# Side-chain replacements in a minibinder against YwlE

The target was the low molecular weight protein-tyrosine-phosphatase YwlE from Moorella.

Target sequence: MPGILFVCTGNTCRSSMAAAIASHIKEERGLDIEIASAGLAAREGDPATPQAIQAVAAMGIDLQDHRARQVTGALVDDAGLILTMTRSHKEYLLQLYPDARGKTFTLKEYVRDGKEKPSPGEPREETGARAAAGRPPVDDDIPDPFGRPLEVYQATARELAELVGQALEKYAQDTHAANPAPSEG

Starting binder: QEFFDYFGFKEEDFDEEQLNMFKEILNLEGREQAREIFRKIKKVKDPKKQRFFVFLLLRLLGQ

Structure prediction before any mutation:
């Protein structure tokens, strides 16, 4: 079954935590989904930040062996779904790999749109003034915890756990991933 | 400074055009300009420099 690729900037904070959380949840649910992560500006080989490791360790999730990697065409091509942490990540990824448009979403966008309604292609003339003045911006971004205290990483990890759990459920339904091994009688 | 050090660069590693891109990113005023800058960064041939500029822009955007 094609896998999910989580993408952020450095692959040491958000996408590394998201992938570790996803790997944990898929094992608990018996989902046959491959999980990977990468960064748009990674220093390859870097471990996850200590705060990221600590935040998911409190959830029973081990991130110690994570090593950062740069997004490649092969990773993009192999993924069935690409989930970015922010709109800027999505925009830049799609400038590099425009053919991935049909499978690339921010994590929040993917989860929020349970109806699979893609954002209407981005208008160029949309009255930005009205959007800014008339309603709060759609919050499709997961804030960057880099350089912030541990409690910011912990809040991010909790948000990611909720969103990733919903994303896995949605993706598994759409692709008919294998059910958990039942403990039947 | 600290951005250069993170990727192992020194300021003198960059030519005039690249230093102008650095200044453009530091003076970023909004997401529309950021979108244009991403298009310029995509054209940077050196992959490590390209990643440096992506890193800088995304950090300054809080992304």
């Amino acid at each position: 079954m094609p896998g999910i690729l989580f993408v952020c900037t450095g692959n040491t904070c958000r996408s590394s935590m998201a992938a570790a959380i996803a790997s944990h949840i898929k094992e608990e649910r018996g989902l046959d989904i491959e999980i990977a992560s990468a960064g748009l500006a990674a220093r390859e080989g870097d471990p996850a930040t200590p705060q990221a490791i600590q935040a998911v360790a409190a959830m029973g999730i081990d991130l110690q062996d994570h090593r950062a990697r740069q997004v490649t065409g092969a990773l993009v091509d192999d993924a069935g779904l690409i989930l970015t942490m922010t709109r800027s990540h999505k925009e830049y990824l799609l400038q590099l790999y425009p053919d991935a448009r049909g499978k690339t979403f921010t994590l929040k966008e993917y989860v929020r749109d349970g109806k699979e309604k893609p954002s209407p292609g981005e208008p160029r003339e949309e009255t930005g003034a009205r959007a800014a003045a008339g309603r709060p911006p759609v919050d499709d971004d997961i804030p960057d915890p880099f350089g912030r205290p541990l409690e910011v990483y912990q809040a991010t990890a909790r948000e990611l756990a909720e969103l990733v759990g919903q994303a896995l459920e949605k993706y598994a339904q759409d692709t008919h991933a294998a059910n958990p091994a039942p403990s039947e009688g | 400074q600290e951005f250069f050090d993170y990727f192992g660069f020194k300021e003198e590693d960059f030519d005039e055009e690249q230093l102008n891109m650095f200044k453009e990113i530091l003076n970023l005023e909004g997401r529309e300009q950021a979108r244009e800058i991403f298009r310029k960064i995509k054209k940077v041939k050196d992959p490590k420099k390209q990643r440096f500029f992506v890193f800088l822009l995304l950090r300054l955007l809080g992304q």

Nothing here was measured: every structure and every effect on binding is a prediction.

## Step 1: L58H

Our calculations indicated that L58H strongly disfavored complex formation with the target. In the binder's fourth helix, L58 had rested against the target's T9, S88 and H89. With histidine there, no reliable binding arrangement emerged. A polar ring probably made a poor substitute for leucine's hydrocarbon in this enclosed spot. The starting design remained the incumbent, the best so far.

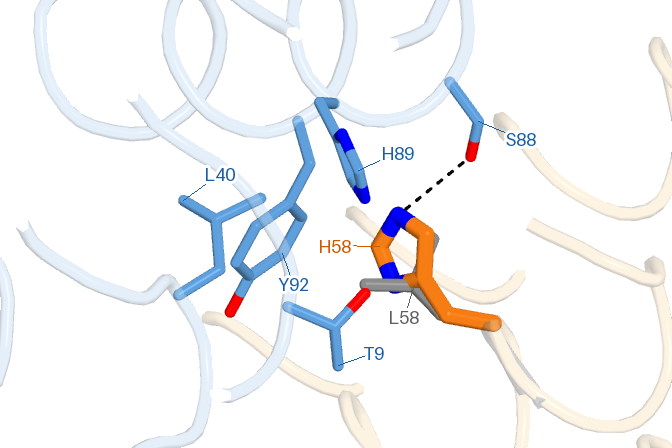
L58H beside the target's T9, S88 and H89, with the old side chain in gray, the new one in orange and target residues in blue. In every panel, a dashed line is a polar contact in that particular model; some don't hold up in repeat predictions, and the text doesn't count them.

## Step 2: R35E and F55I

Here R35E and F55I lowered predicted binding sharply, leaving the binder without a trustworthy placement. R35, in helix 3, had formed a salt bridge with the target's E91, while F55, in helix 4, only grazed the target's T9 and A41. Putting an acid opposite E91 was a plausible cause, although the paired replacements could not be judged separately.

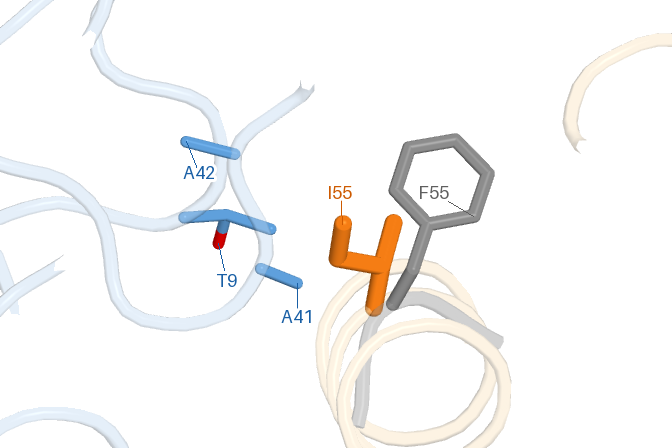
F55I, overlaid on the earlier design's pose, near the target's T9, A41 and A42.

## Step 3: R59G

For R59G, the computed verdict was unfavorable. This helix 4 arginine had paired with the target's D144 and leaned on its F146, despite lying near the positive R14. Glycine kept no lasting contact, and a new touch between the binder's L58 and the target's L40 did not compensate. The arginine's attractions apparently outweighed its repulsion, and glycine may also have loosened the helix.

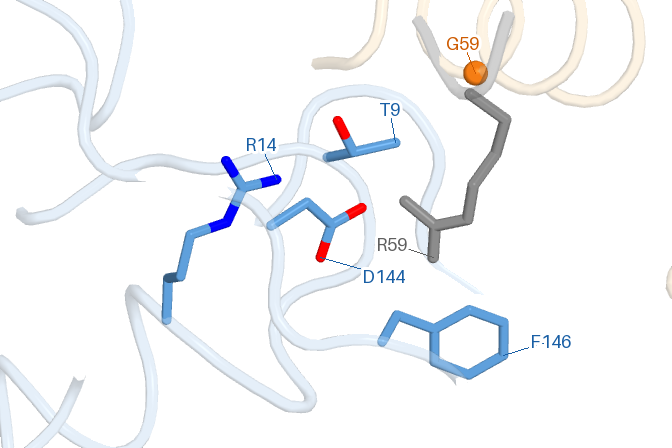
R59G with the target's R14, D144 and F146.

## Step 4: Q1S

Our calculations indicated that Q1S favored complex formation. Neither glutamine nor serine at the binder's N-terminus made sustained contact with the target, so the contacts offered no explanation. The S1 design became the incumbent.

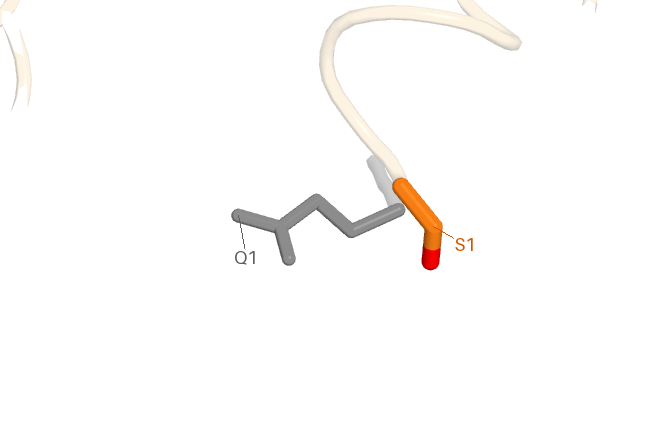
Q1S, with no target residue close enough to be drawn.

## Step 5: F7Y, R39S, I41M and L58S

Together, F7Y, R39S, I41M and L58S cut predicted binding steeply, and no dependable complex was modelled. F7, in helix 1, had lain against the target's A41 and R43. R39 and I41, in helix 3, had brushed the target's Q95 and Y92, respectively. Shrinking L58 to a polar serine may have uncovered the target's T9 and H89, echoing step 1, but the other replacements could have contributed.

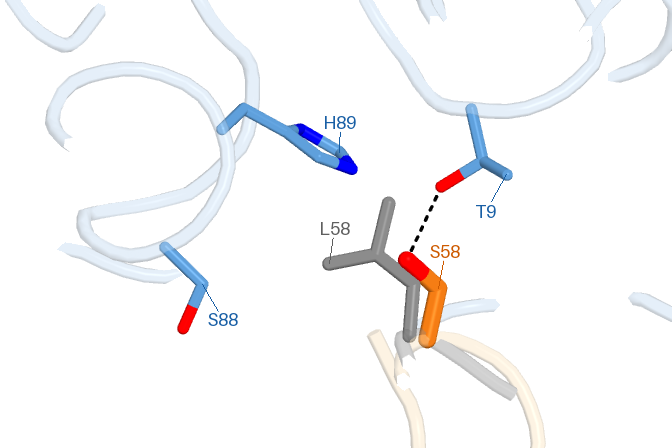
L58S beside the target's T9, S88 and H89.

## Step 6: V54A, F55Y, L57T and L58F

The helix 4 set of V54A, F55Y, L57T and L58F came out favorable in the predictions. F58 kept leucine's contacts with the target's T9 and H89 and also reached L40, S88 and Y92. A54 stayed against the target's Y92 but gave up valine's hold on L40 and A41. Y55 skimmed the target's T9, A41 and now F146, while position 57 stayed out of contact.

Elsewhere, the backbone of the binder's Q63 gained a hydrogen bond to the target's T9. The binder's R31 and Q63 lost their hydrogen bonds to the target's S88, and its F7 left the target's A41. A smaller residue at 54 may have made room for a broad ring one turn away at 58, though no replacement was isolated. All four entered the incumbent.

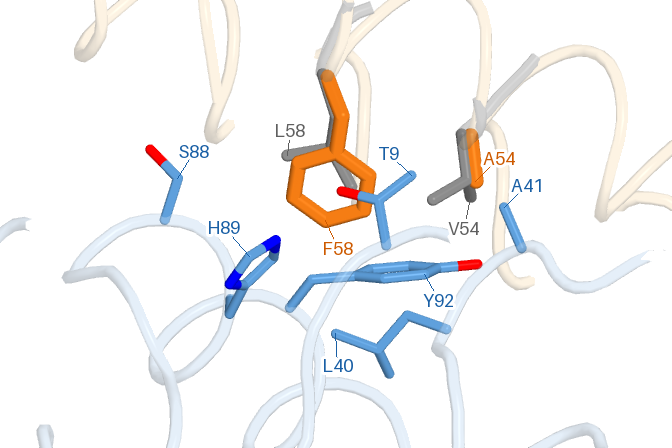
L58F and V54A among the target's T9, L40, A41, S88, H89 and Y92.

## Step 7: R31Y, F38G, R51Y and F58H

The calculations indicated that R31Y, F38G, R51Y and F58H heavily disfavored the complex, which no longer had a credible geometry. In helix 3, R31 had sat against the target's like-charged R87, and F38 against its Y92. In helix 4, R51 had lain along the target's A41 and Q70. Removing the F38 ring while making position 58 polar probably stripped nonpolar cover from Y92, though blame could not be apportioned.

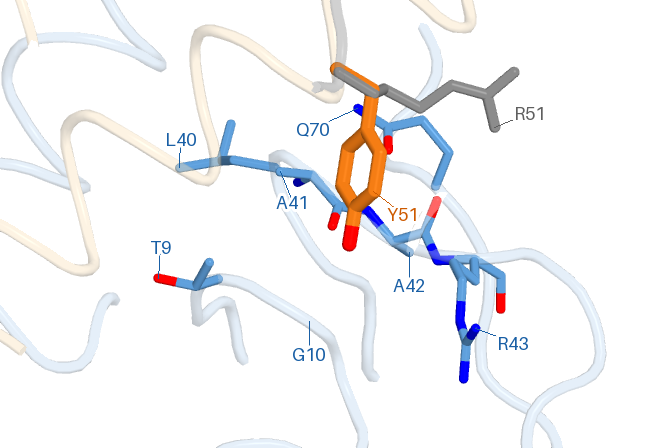
R51Y, overlaid on the earlier design's pose, near the target's A41, R43 and Q70.

## Step 8: R51D and Q63L

Here R51D and Q63L lowered predicted binding. D51 still met the target's A41 and hydrogen-bonded to its Q70. At the binder's C-terminus, Q63 had hydrogen-bonded to the target's T86 and D141 and, through its backbone, to T9 and R14. L63 retained only the bond to R14. The binder's F7 also left the target's R43, while its R59 reached the target's T9. Leucine cannot hydrogen-bond through its side chain, which may explain part of the decline.

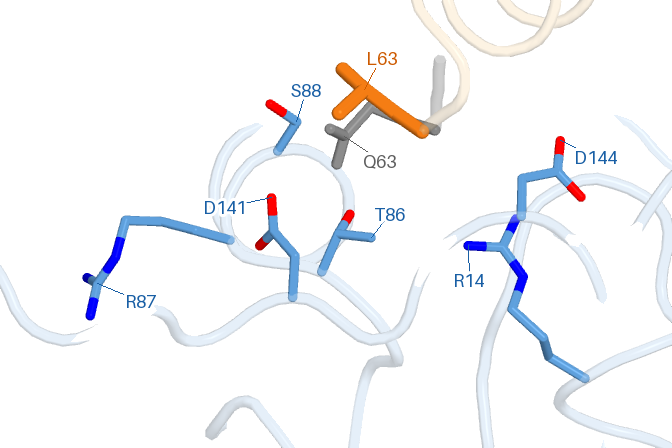
Q63L near the target's R14, T86, S88 and D141.

## Step 9: R35E, F38Y, R51Y and F58Y

The forecast for R35E, F38Y, R51Y and F58Y was very unfavorable, with no convincing docked structure. As in step 2, an acid replaced the arginine paired with the target's E91. The tyrosines at 38 and 58 added hydroxyls to rings that had nestled against the target's Y92, and Y51 put a rigid ring where arginine had followed A41 and Q70. Repulsion or crowding could each have been responsible.

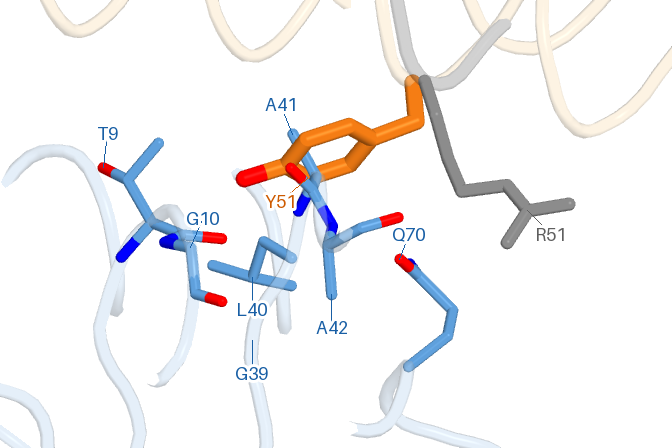
R51Y, overlaid on the earlier design's pose, beside the target's L40, A41 and Q70.

## Step 10: Y6D, R35Y, F38M and Y55L

Our calculations indicated that Y6D, R35Y, F38M and Y55L greatly disfavored complex formation. Y6, in helix 1, had rested on the target's R43 and made a backbone hydrogen bond with it. D6 did neither, despite its complementary charge. Y35 touched the target's E91 without a salt bridge, M38 stayed on its Y92, and L55 settled against its A41.

The binder's F7, R51 and R59 also lost contact with the target's R43, Q70 and F146, respectively, suggesting a loosening spread across the interface.

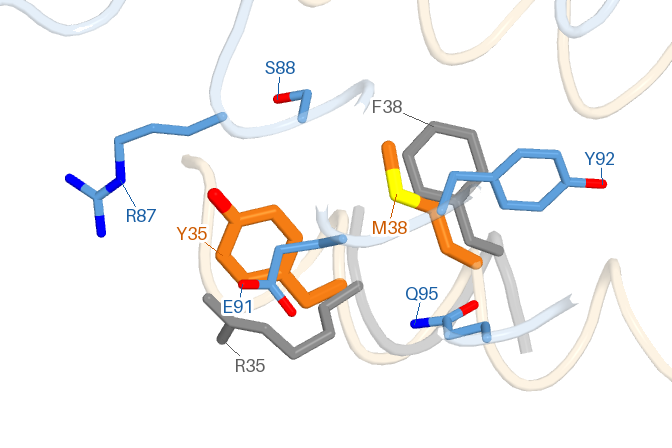
R35Y and F38M facing the target's E91, Y92 and Q95.

## Step 11: Y6S and R31W

This time Y6S and R31W reduced predicted binding. S6 preserved the backbone hydrogen bond with the target's R43 but lost the ring's broad contact. W31 lay against the target's S88 instead of R87, removing a like-charge encounter. The binder's R35 added contact with the target's E91, and its Q63 regained a hydrogen bond to S88. Losing the Y6 ring may have outweighed these gains, or tryptophan may have fitted poorly.

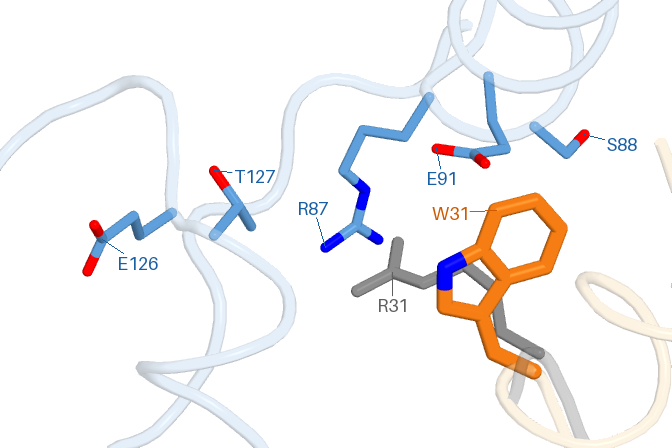
R31W near the target's R87, S88 and E91.

## Step 12: R39I and R51F

R39I with R51F was computed to be highly unfavorable. R39 had made a backbone hydrogen bond with the target's Q95, which I39 merely grazed. F51 kept the target's A41 but lost Q70. Nonpolar side chains may have been ill suited to these glutamine-lined edges of the site.

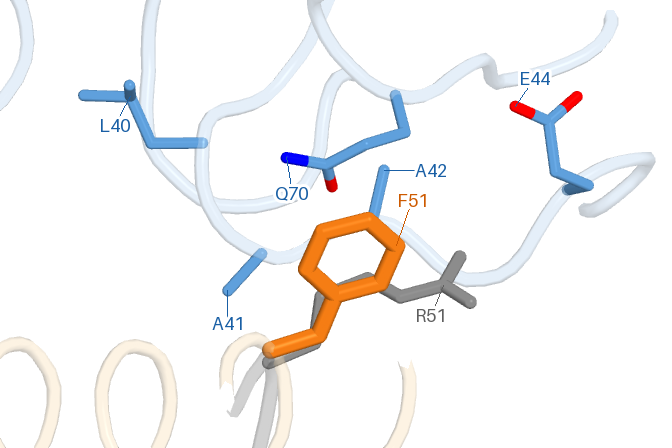
R51F beside the target's A41 and Q70.

## Step 13: Q50F

The calculations indicated that Q50F strongly disfavored association. Q50, in helix 4, had made only glancing contact with the target's Y92, whereas F50 lay against the target's A41. Meanwhile, the binder's R39 lost its backbone hydrogen bond with the target's Q95, and its K42 no longer rested on that residue. The bulky ring seemed to gain its contact at the cost of unseating helix 3.

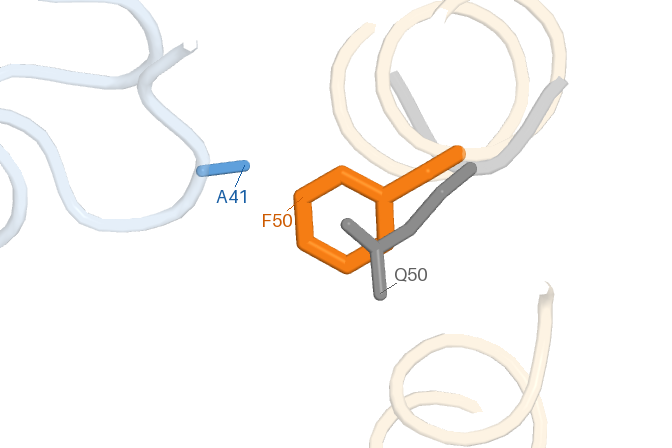
Q50F near the target's A41, with the old binder overlaid on the new pose.

## Step 14: R31T, R39L, A54G and Y55L

Here R31T, R39L, A54G and Y55L sharply lowered predicted binding, and the binder's position became uncertain. The original residues had touched the target's R87, Q95, Y92 and the T9/A41/F146 patch, respectively. Glycine removed the methyl group facing Y92 and may have destabilized helix 4, but its share of the loss was unknown.

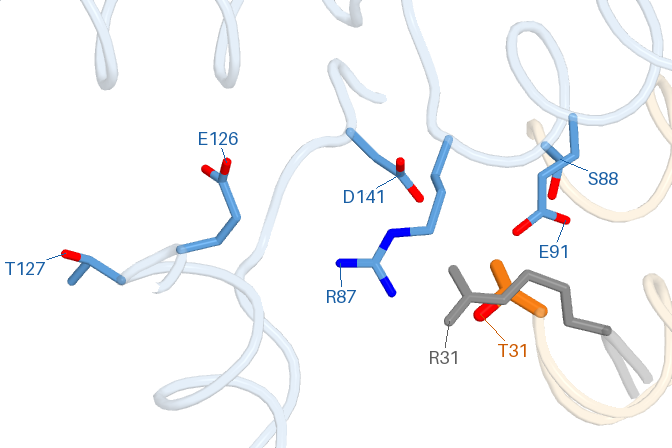
R31T near the target's R87, S88 and D141.

## Step 15: R51Y and G62A

The computed result for R51Y and G62A was deeply unfavorable, and the binder adopted a different pose. Position 51 left the target's A41 and Q70 for T9, D144 and F146, with the tyrosine hydrogen-bonding to D144. Position 62, in the binder's tail, went from brushing the target's D144 to brushing S88. Either replacement might have upset the original fit, and the new contacts evidently did not make up for it.

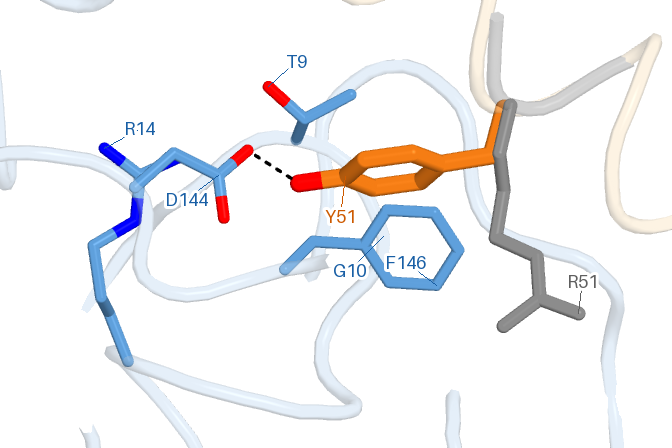
R51Y near the target's T9, D144 and F146, with the old binder overlaid on the new pose.

## Step 16: R39T and R51S

Our calculations indicated that R39T and R51S disfavored complex formation. T39 kept the backbone hydrogen bond with the target's Q95, while S51 touched the target's A41 and hydrogen-bonded to Q70. The setback was milder than with nonpolar residues at these positions in step 12. The contacts did not explain it, though the arginines' length or charge may have mattered.

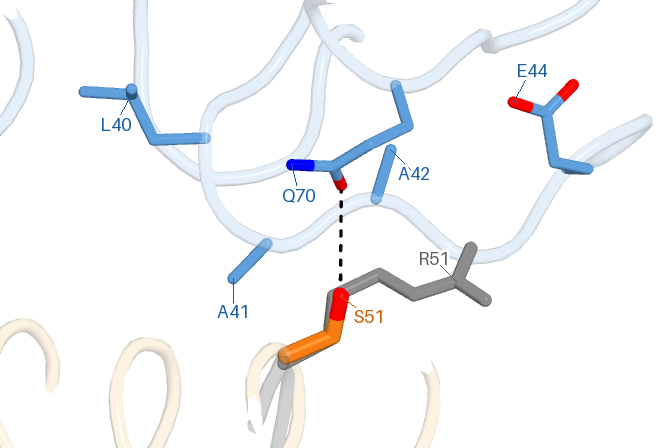
R51S beside the target's A41 and Q70.

## Step 17: F3Y, Q18E, F22Y and Y55F

Here F3Y, Q18E, F22Y and Y55F kept predicted binding about steady. Position 3, in helix 1, and positions 18 and 22, in helix 2, had no persistent target contact before or after. F55 still skimmed the target's T9 and A41, losing only a faint touch on F146, so the hydroxyl seemed dispensable. The incumbent stayed unchanged.

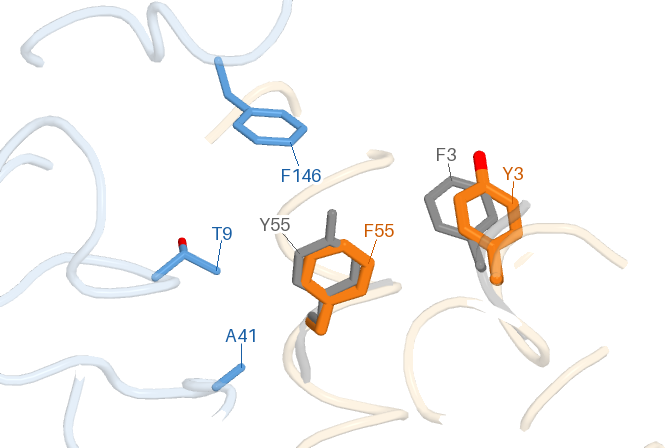
Y55F and F3Y, with the target's T9, A41 and F146.

## Step 18: K42A and L56A

For K42A and L56A, the prediction was favorable. K42, in helix 3, had hydrogen-bonded to the backbone of the target's Q95. A42 gave up that bond but stayed against Q95, and the binder's R39 now settled onto it too. Position 56, in helix 4, lay off the interface throughout. Trimming the lysine may have let helix 3 sit more comfortably, although alanine's helix preference could have helped at either position. Both replacements were kept.

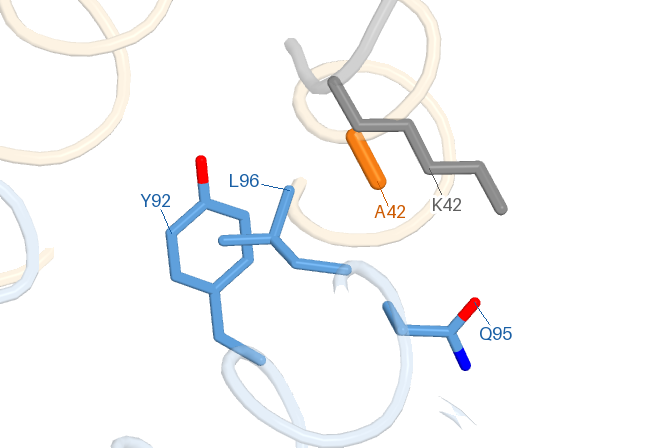
K42A beside the target's Y92, Q95 and L96.

## The final design

The best design overall carried Q1S, K42A, V54A, F55Y, L56A, L57T and L58F. It was predicted to bind far better than the starting design, with a confidently modelled interface.

Final binder: SEFFDYFGFKEEDFDEEQLNMFKEILNLEGREQAREIFRKIAKVKDPKKQRFFAYATFRLLGQ

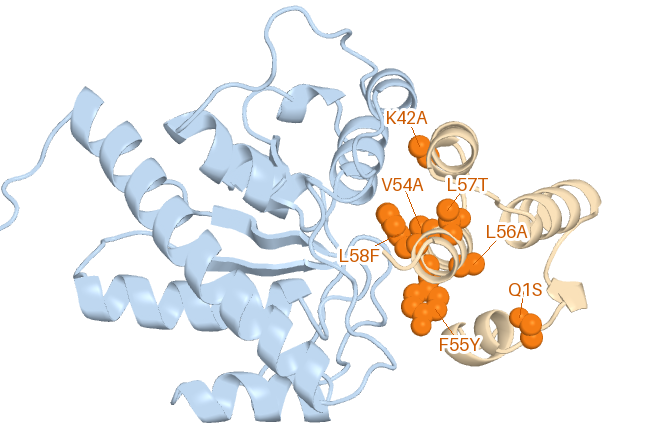
The final complex, with the target in pale blue, the binder in pale orange and side chains that differ from the start as orange spheres.

## What YwlE wants from a binder

The predictions favored a nonpolar center, with the binder's F58 spanning the target's T9, L40, S88, H89 and Y92, and its F38, I41 and A54 gathered around Y92. Alanine suited binder position 42, against the target's Q95, and either tyrosine or phenylalanine served at 55, near the target's A41.

Around that center, they favored long or hydrogen-bonding side chains. In the final model, the binder's R35 formed a salt bridge with the target's E91, and R31 formed one with the target's D141 despite nearby R87. The binder's R39 lay along the target's Q95, R51 along A41 and Q70, and R59 on F146. The binder's Y6 engaged the target's R43 and D46, and its terminal Q63 hydrogen-bonded to the target's T9, R14 and T86.

The clearest things to avoid, each tested alone, were histidine at binder position 58, phenylalanine at 50 and glycine at 59. More tentatively, since these came only in combinations, the predictions argued against an acid at 35, a ring at 51, a small residue at 6, leucine at 63 and replacing the arginines at 31 and 39.